Client: The target is a fatty acid-binding protein-like protein from Leptinotarsa decemlineata: MVQISGRYQHVENVNFFELLKKTGATDEQASAGDKTRAIMTVALDGDRVRIKLEGFGEDIENHFVLGQESDEKLQKGIVSKTTVTKEGDTLKFVAKENGSETYSRLYKFTDSGLEVIMNLEGFEAKRIYKRL

The starting antibody Fv, numbered sequentially along each chain, is: VH: EVQLVESGGGLVQPGGSLRLSCAASGFKRSVLNTHWVRQATGKGLEWVSGINILGIENYPDSVKGRFTISRENAKNSLYLQMNSLRAGDTAVYYCARRSAGHRGLYLLLDVWGQGTTVTVSS VL: DIQMTQSPSTLSASVGDRVTITCRASQSVDNLLAWYQQKPGKAPKLLIYKASNLYSGVPSRFSGSGSGTEFTLTISSLQPDDFATYYCKQAGNGWTFGQGTKVEIK

The two are predicted to dock like this:
Amino acid sequence: MVQISGRYQHVENVNFFELLKKTGATDEQASAGDKTRAIMTVALDGDRVRIKLEGFGEDIENHFVLGQESDEKLQKGIVSKTTVTKEGDTLKFVAKENGSETYSRLYKFTDSGLEVIMNLEGFEAKRIYKRL
Amino acid sequence: EVQLVESGGGLVQPGGSLRLSCAASGFKRSVLNTHWVRQATGKGLEWVSGINILGIENYPDSVKGRFTISRENAKNSLYLQMNSLRAGDTAVYYCARRSAGHRGLYLLLDVWGQGTTVTVSS
Amino acid sequence: DIQMTQSPSTLSASVGDRVTITCRASQSVDNLLAWYQQKPGKAPKLLIYKASNLYSGVPSRFSGSGSGTEFTLTISSLQPDDFATYYCKQAGNGWTFGQGTKVEIK
């Protein structure tokens, strides 16, 4: 129903500064990260998802197959074991460490854009994108 | 069941360089939320570098610009490249991290290695 | 940077004594404070996190209290295994350890 494939411009954060602080960032680092704007390109073709993020650190492109664990490239050469699932207009990303969920995020697509909702052990933050 | 083993310490002259390694086991290919903490003989603990769960690196002013943290996820290893070493950098260097699945804040360290000794002396 | 001041720097005590160690922060760290135990030649071990939560496997004679700028570690009845150096660590902004409190046999 909602077109998931598209380009999205980051415009707003909710609680993202505090999320960064909870992960060990200094005030200066959290402020810089909170002010950083990015462009995300999402391509969904059957069960294959391609996500490119530009303008937040180094540019990164990842390829996933829904339901299958993949090596997700993160900033600074970090690689996470991530499974992506789709439920309606939502993509769910789950990273696990030693069998336990360590980090999850939801990509909620609407006609106006994309909300990336991050959950870190019960603490919720959002990065909000408008559709280009 | 998580184990951390530091290596790469040794004797180096002032101005020299050294690279420390921290090998992790019991975690599948993640060294996120791992930190370096040092302790000079007879002194307290001092945090010297870390990488958070989102991959953000940070450093205190005492080592910023001289120390660089890096990682090799395929080997589940974390490295500390130390350049322009000074006598004040002489210490035992520990790597430490939070266990997976623990519900505390991400800033606590419940897994520590045995430490590796760095001596900076002319 | 947040400074952490521990008191006392050294404490002499006997087995069975109640021991109290204080940690003071230069500005509020809310409850983002941990306590560590370190024995000579060994890596530190976590005792208390979030000011008052006992870490798994730590004997119940250890307890922590406080919030904001003032925190206390208490050992209700000192045991031979408890002669060690204790550090507080704040995590409210960056990381800072206290200078340590050495608990010695009297």

Consultant: All structures and binding outcomes here are computed predictions, not measurements.

Client: The first design pairs VH N58R with VL G92K. VH N58 hydrogen-bonds to target Q29 and the G24 backbone, and the VL G92 backbone bonds to target K21. What happens?

Consultant: The pair is predicted to bind worse. Neither new residue can be placed reliably, so the contacts offer no explanation. The starting design remains the running best.

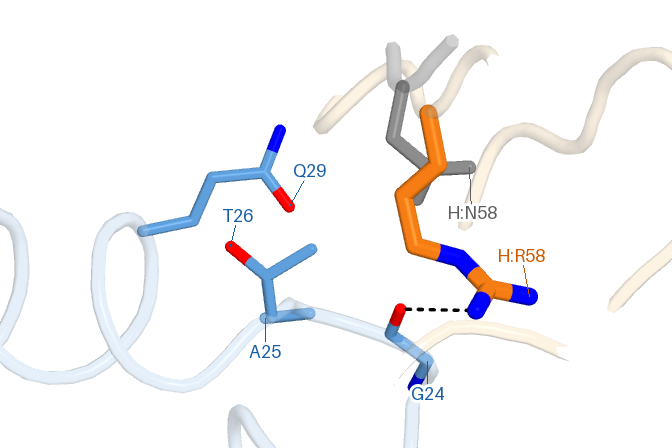
VH N58R near target G24, A25, T26 and Q29, with the old side chain gray, the new one orange and the target blue. Here and below, any dashes link polar atoms that lie close in one sampled model; the text follows the consensus of the predictions, so the two can differ.

Client: What about VH A100P with VH Y106F? In CDR-H3, the alanine rests on target E97 and the tyrosine on L120.

Consultant: Predicted binding is stronger, making this the running best. VH P100 touches target E97 and N98, while VH F106 lies against K22, L120 and E121. Proline may stiffen the loop and the ring may sit more snugly, but their contributions cannot be separated here.

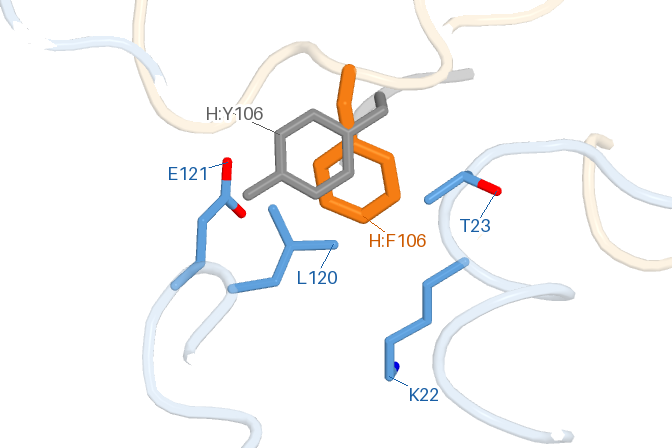
VH Y106F beside target K22, T23, L120 and E121.

Client: In CDR-H2, VH L54 only grazes target L20, T23, Q75, K76 and I78. How does L54F fare?

Consultant: It is expected to be a stronger binder and is carried forward. The ring packs against target F16, L19, L20 and T23, probably filling a hydrophobic site that leucine hardly reaches. Nearby, VH I53 gains contact with target Y103, and VH E57 forms a salt bridge with K76.

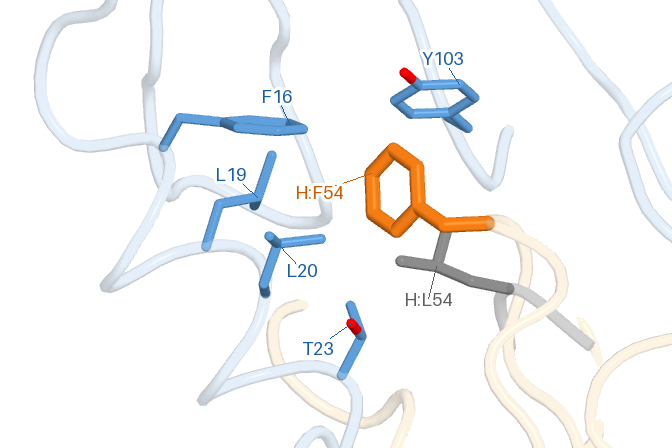
VH L54F among target F16, L19, L20, T23 and Y103.

Client: Suppose VH F54E replaces that ring, while VH N58L replaces the asparagine bonded to target G24 and Q29?

Consultant: That design is predicted to bind far worse and is dropped. Neither new residue has a trustworthy modelled position. Burying a charge among hydrophobic residues could be costly, as could losing the amide's hydrogen bonds, but neither mutation can be blamed alone.

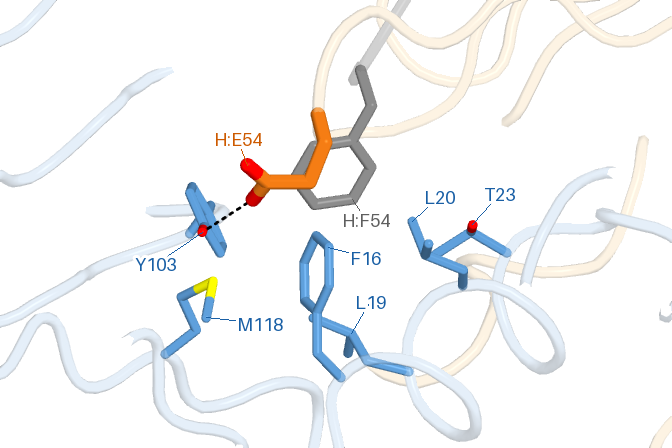
VH F54E with target F16, L19, L20, T23, Y103 and M118.

Client: In CDR-H1, the backbone of VH G26 hydrogen-bonds to target N98. What does G26L do?

Consultant: Predicted binding is about the same, so glycine stays. Leucine merely brushes N98, and the salt bridge from VH R98 to target E97 disappears. The original backbone bond seems dispensable.

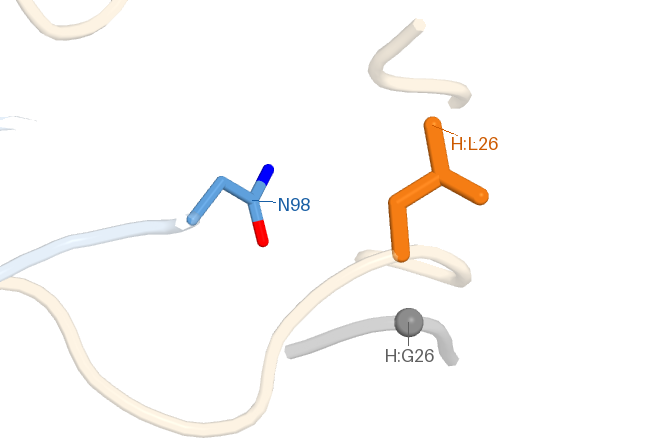
VH G26L near target N98.

Client: And VH F54Y, adding a hydroxyl to the ring that meets target F16, L19, L20 and T23?

Consultant: It is expected to be a weaker binder, so phenylalanine stays. Tyrosine keeps only T23 of those partners, and VH I53 loses target Y103. The hydroxyl probably lacks room or a bonding partner in this oily site.

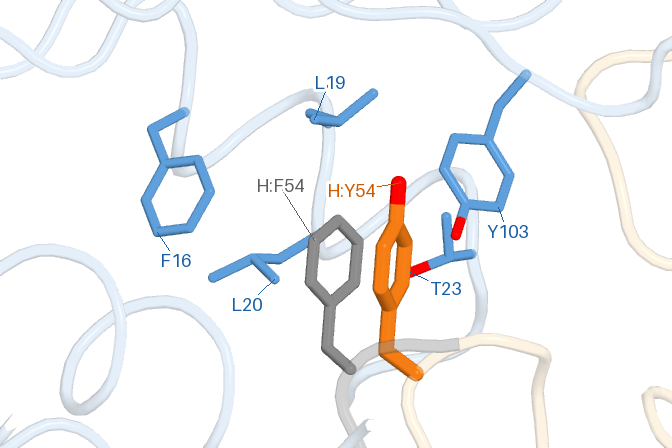
VH F54Y with target F16, L19, L20, T23 and Y103.

Client: Next door, VH I53 packs against target Y103 and L120. What comes of I53L?

Consultant: This design is predicted to bind better and becomes the running best. Leucine holds both partners and adds target T23. New hydrogen bonds link VH N33 to the T23 backbone and the VH G101 backbone to target E121, though VH N58 loses its bond to G24. Branching farther from the backbone may suit this space.

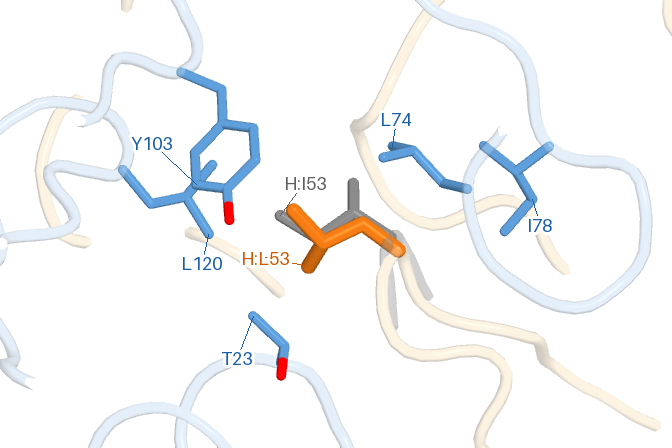
VH I53L among target T23, L74, I78, Y103 and L120.

Client: VH G55 makes only glancing contact with target Q75 and K76. How about G55Y?

Consultant: Predicted binding is much weaker, and the mutation is discarded. Tyrosine does pack against target L74, Q75, K76 and I78, but VH R29 loses V79 and VH N33 loses its bond to T23. The loop may need glycine's small size or backbone freedom more than it needs added contact.

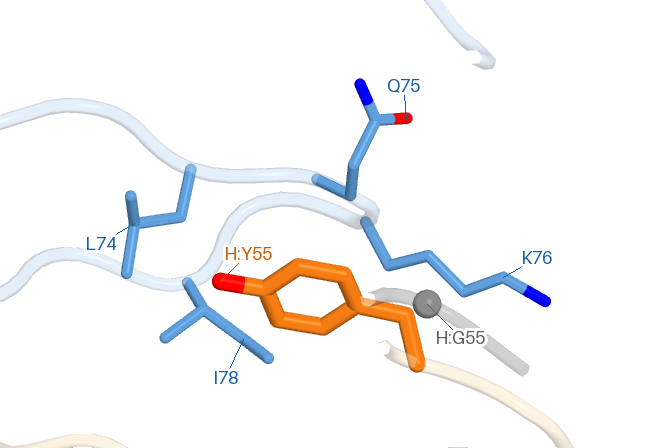
VH G55Y beside target L74, Q75, K76 and I78.

Client: Take VH L53V with VH E57K. The leucine touches target T23, Y103 and L120, and the glutamate has a salt bridge to K76 and a backbone bond to Q29.

Consultant: The combination is expected to be a far weaker binder, so neither is kept. Valine no longer reaches L120, while lysine retains the Q29 bond but loses the salt bridge. VH F54 also loses target F16. Shorter reach, reversed charge or both could be responsible.

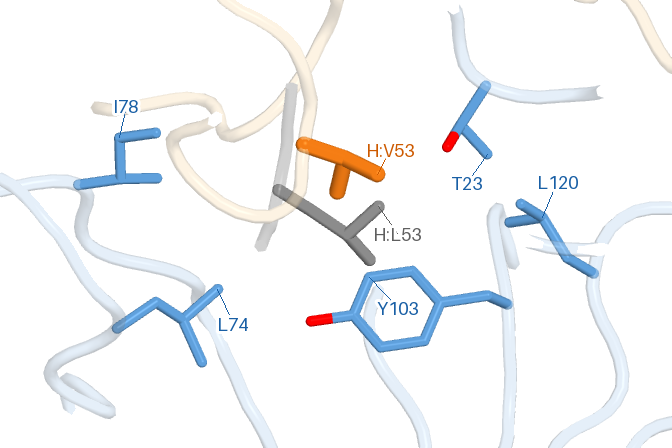
VH L53V with target T23, L74, I78, Y103 and L120.

Client: In CDR-H3, VH L107 lies against target T23 and G24. What is the result of L107F?

Consultant: Predicted binding hardly changes, and leucine stays. The ring makes no lasting contact with the target, which suggests that leucine's packing here contributes little.

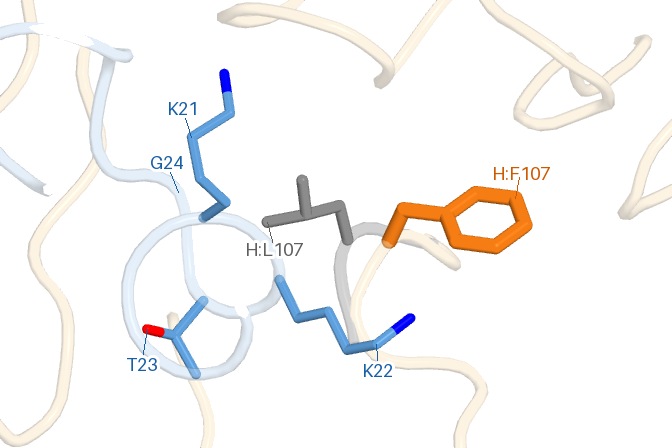
VH L107F near target K21, K22, T23 and G24.

Client: In CDR-L3, VL N93 touches target T26 and hydrogen-bonds to the D27 backbone. What about N93D?

Consultant: It is predicted to bind about as well, leaving the running best unchanged. Aspartate forms a salt bridge with target K21 but sits near the like-charged D27, and VL G92 loses its bond to K21. The gains and losses plausibly cancel.

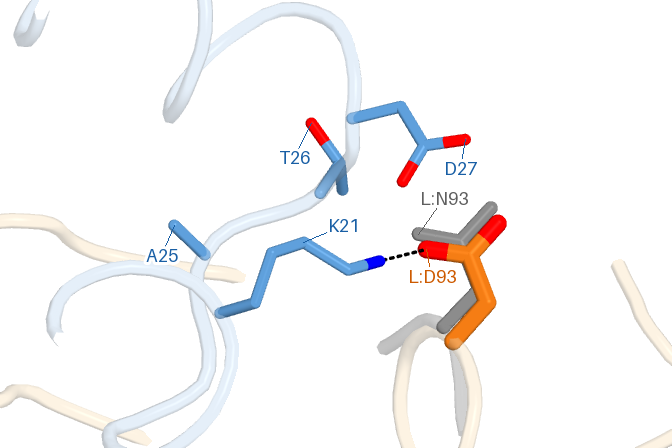
VL N93D beside target K21, A25, T26 and D27.

Client: VH F106 now packs against target K22, L120, E121 and F123. What if F106Y restores the tyrosine?

Consultant: Predicted binding is essentially level, so phenylalanine remains. Tyrosine keeps all those partners and hydrogen-bonds to the backbones of L120 and F123, perhaps just repaying the cost of taking its hydroxyl out of water. This hints that VH A100P drives the earlier gain, although the rest of the design now differs.

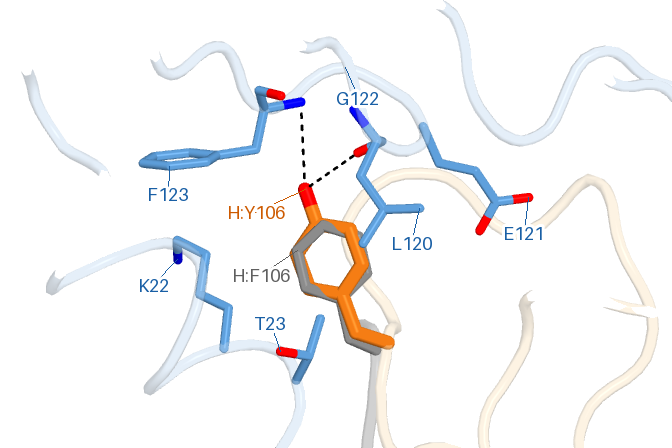
VH F106Y with target K22, T23, L120, E121, G122 and F123.

Client: How does VH E57K do alone, replacing the glutamate that pairs with target K76 and bonds through its backbone to Q29?

Consultant: It is predicted to bind far worse and is set aside. The Q29 bond survives, but the salt bridge goes, and VH L53 loses target Y103. Repulsion from K76 is a likely cause. Since this mutation is so costly alone, the earlier pair tells us little about VH L53V.

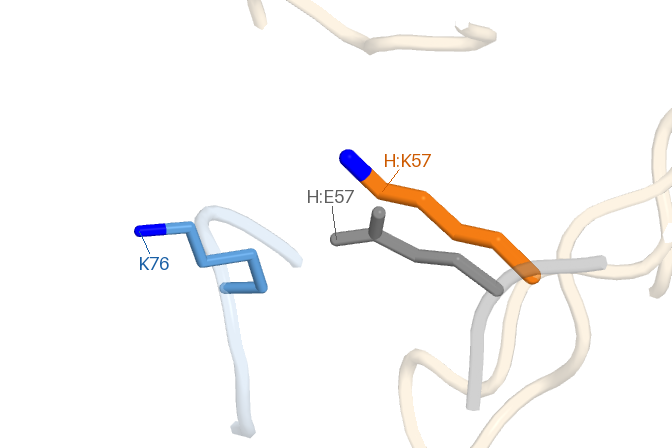
VH E57K near target K76.

Client: And VH L53Q, where leucine sits against target T23, Y103 and L120?

Consultant: Expect a much weaker binder, so leucine stays. Glutamine only skims target I78 and T102, the binder shifts on the target, and VH S30 and N33 lose hydrogen bonds. A polar amide seems a poor match for this largely hydrophobic patch.

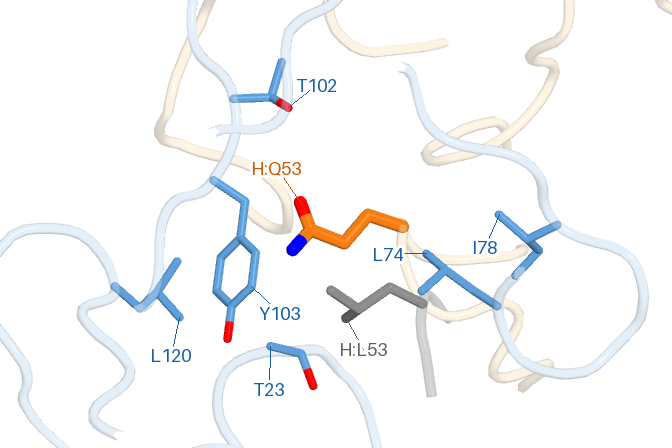
VH L53Q with target T23, L74, I78, T102, Y103 and L120.

Client: Consider VH K28R with VH R103K. The lysine has no consistent target contact, and the arginine rests on target E121.

Consultant: Together they leave predicted binding about where it is, and neither is adopted. VH R28 forms a salt bridge with target E69 and touches K81, while VH K103 still meets E121. Both swaps preserve charge, and the new bridge may be too exposed to water to add much.

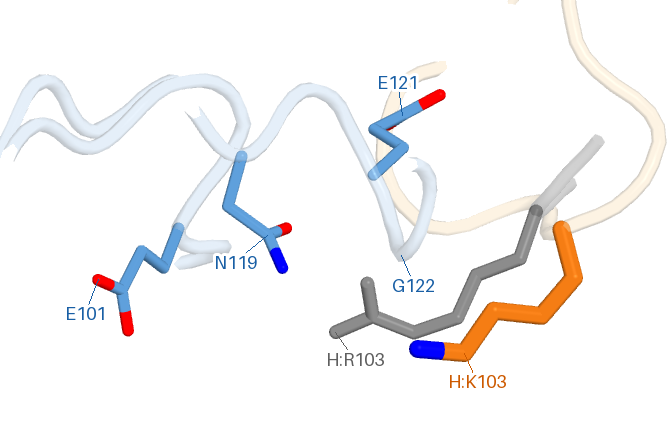
VH R103K near target E101, N119, E121 and G122.

Client: What does VL N93S do, given the asparagine's contacts with target T26 and the D27 backbone?

Consultant: Predicted binding is weaker, so asparagine stays. Serine makes only faint contact with target K21 and A25, and VH N33 and L53 both lose T23. Serine may be too short to secure this edge, whereas aspartate matches asparagine's length and finds a substitute interaction.

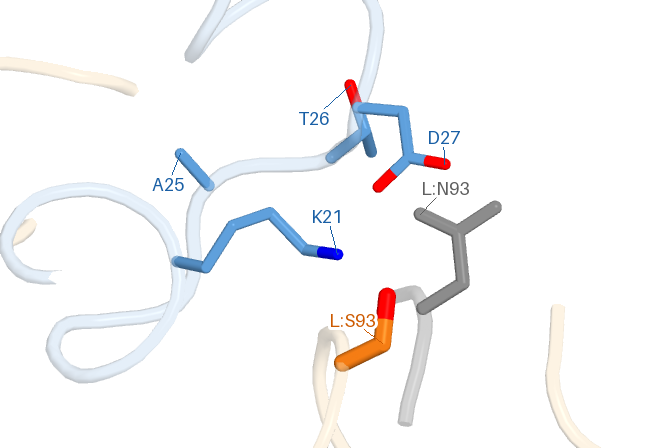
VL N93S beside target K21, A25, T26 and D27.

Client: In CDR-H1, VH R29 forms a salt bridge with target D71 and packs against V79 and the like-charged K81. How does R29Y fare?

Consultant: It is expected to bind about equally well, and arginine is retained. Tyrosine keeps the packing on V79 and K81. Losing the salt bridge may be offset by relief from repulsion.

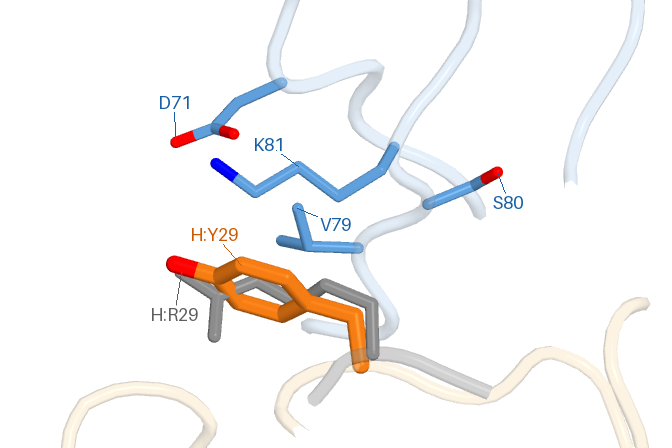
VH R29Y with target D71, V79, S80 and K81.

Client: Which design is best overall?

Consultant: The one carrying VH I53L, L54F, A100P and Y106F, with VL unchanged. It is predicted to bind far better than the starting design, though its modelled interface is only moderately certain. Its sequence is: VH: EVQLVESGGGLVQPGGSLRLSCAASGFKRSVLNTHWVRQATGKGLEWVSGINLFGIENYPDSVKGRFTISRENAKNSLYLQMNSLRAGDTAVYYCARRSPGHRGLFLLLDVWGQGTTVTVSS VL: DIQMTQSPSTLSASVGDRVTITCRASQSVDNLLAWYQQKPGKAPKLLIYKASNLYSGVPSRFSGSGSGTEFTLTISSLQPDDFATYYCKQAGNGWTFGQGTKVEIK

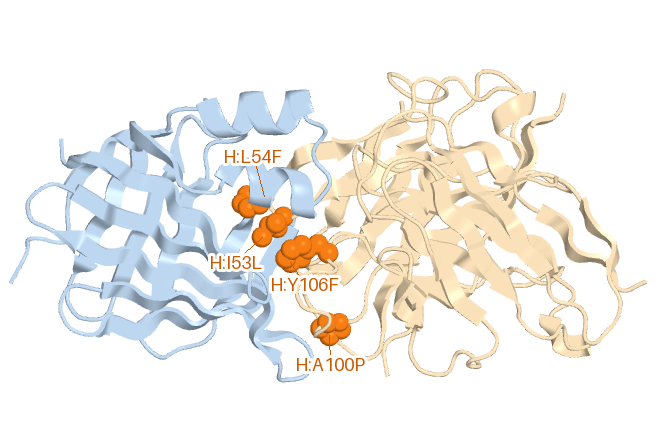
The final complex, with the target pale blue, the binder pale orange and the changed side chains as orange spheres.

Client: So what does this target want from a binder?

Consultant: The predictions favor a hydrophobic core in CDR-H2: phenylalanine at VH 54 against target F16, L19, L20 and F56, and leucine at VH 53 against T23, Y103 and L120. Around it, they favor glycine at VH 55 and glutamate at VH 57, facing target K76. VH N52 and N58 supply hydrogen bonds to target T23 and Q29, though neither is tested alone.

In CDR-H3, they favor proline at VH 100 alongside an aromatic ring at VH 106, where phenylalanine and tyrosine both serve. VL 93 accepts asparagine or aspartate, and VH 26, 29 and 107 tolerate the substitutions tried.

They argue against polar groups at VH 53 and 54, a bulky ring at VH 55, a positive charge at VH 57 and shortening VL 93 to serine. Added contacts appear to help only when they suit the local chemistry and leave the rest of the interface well seated.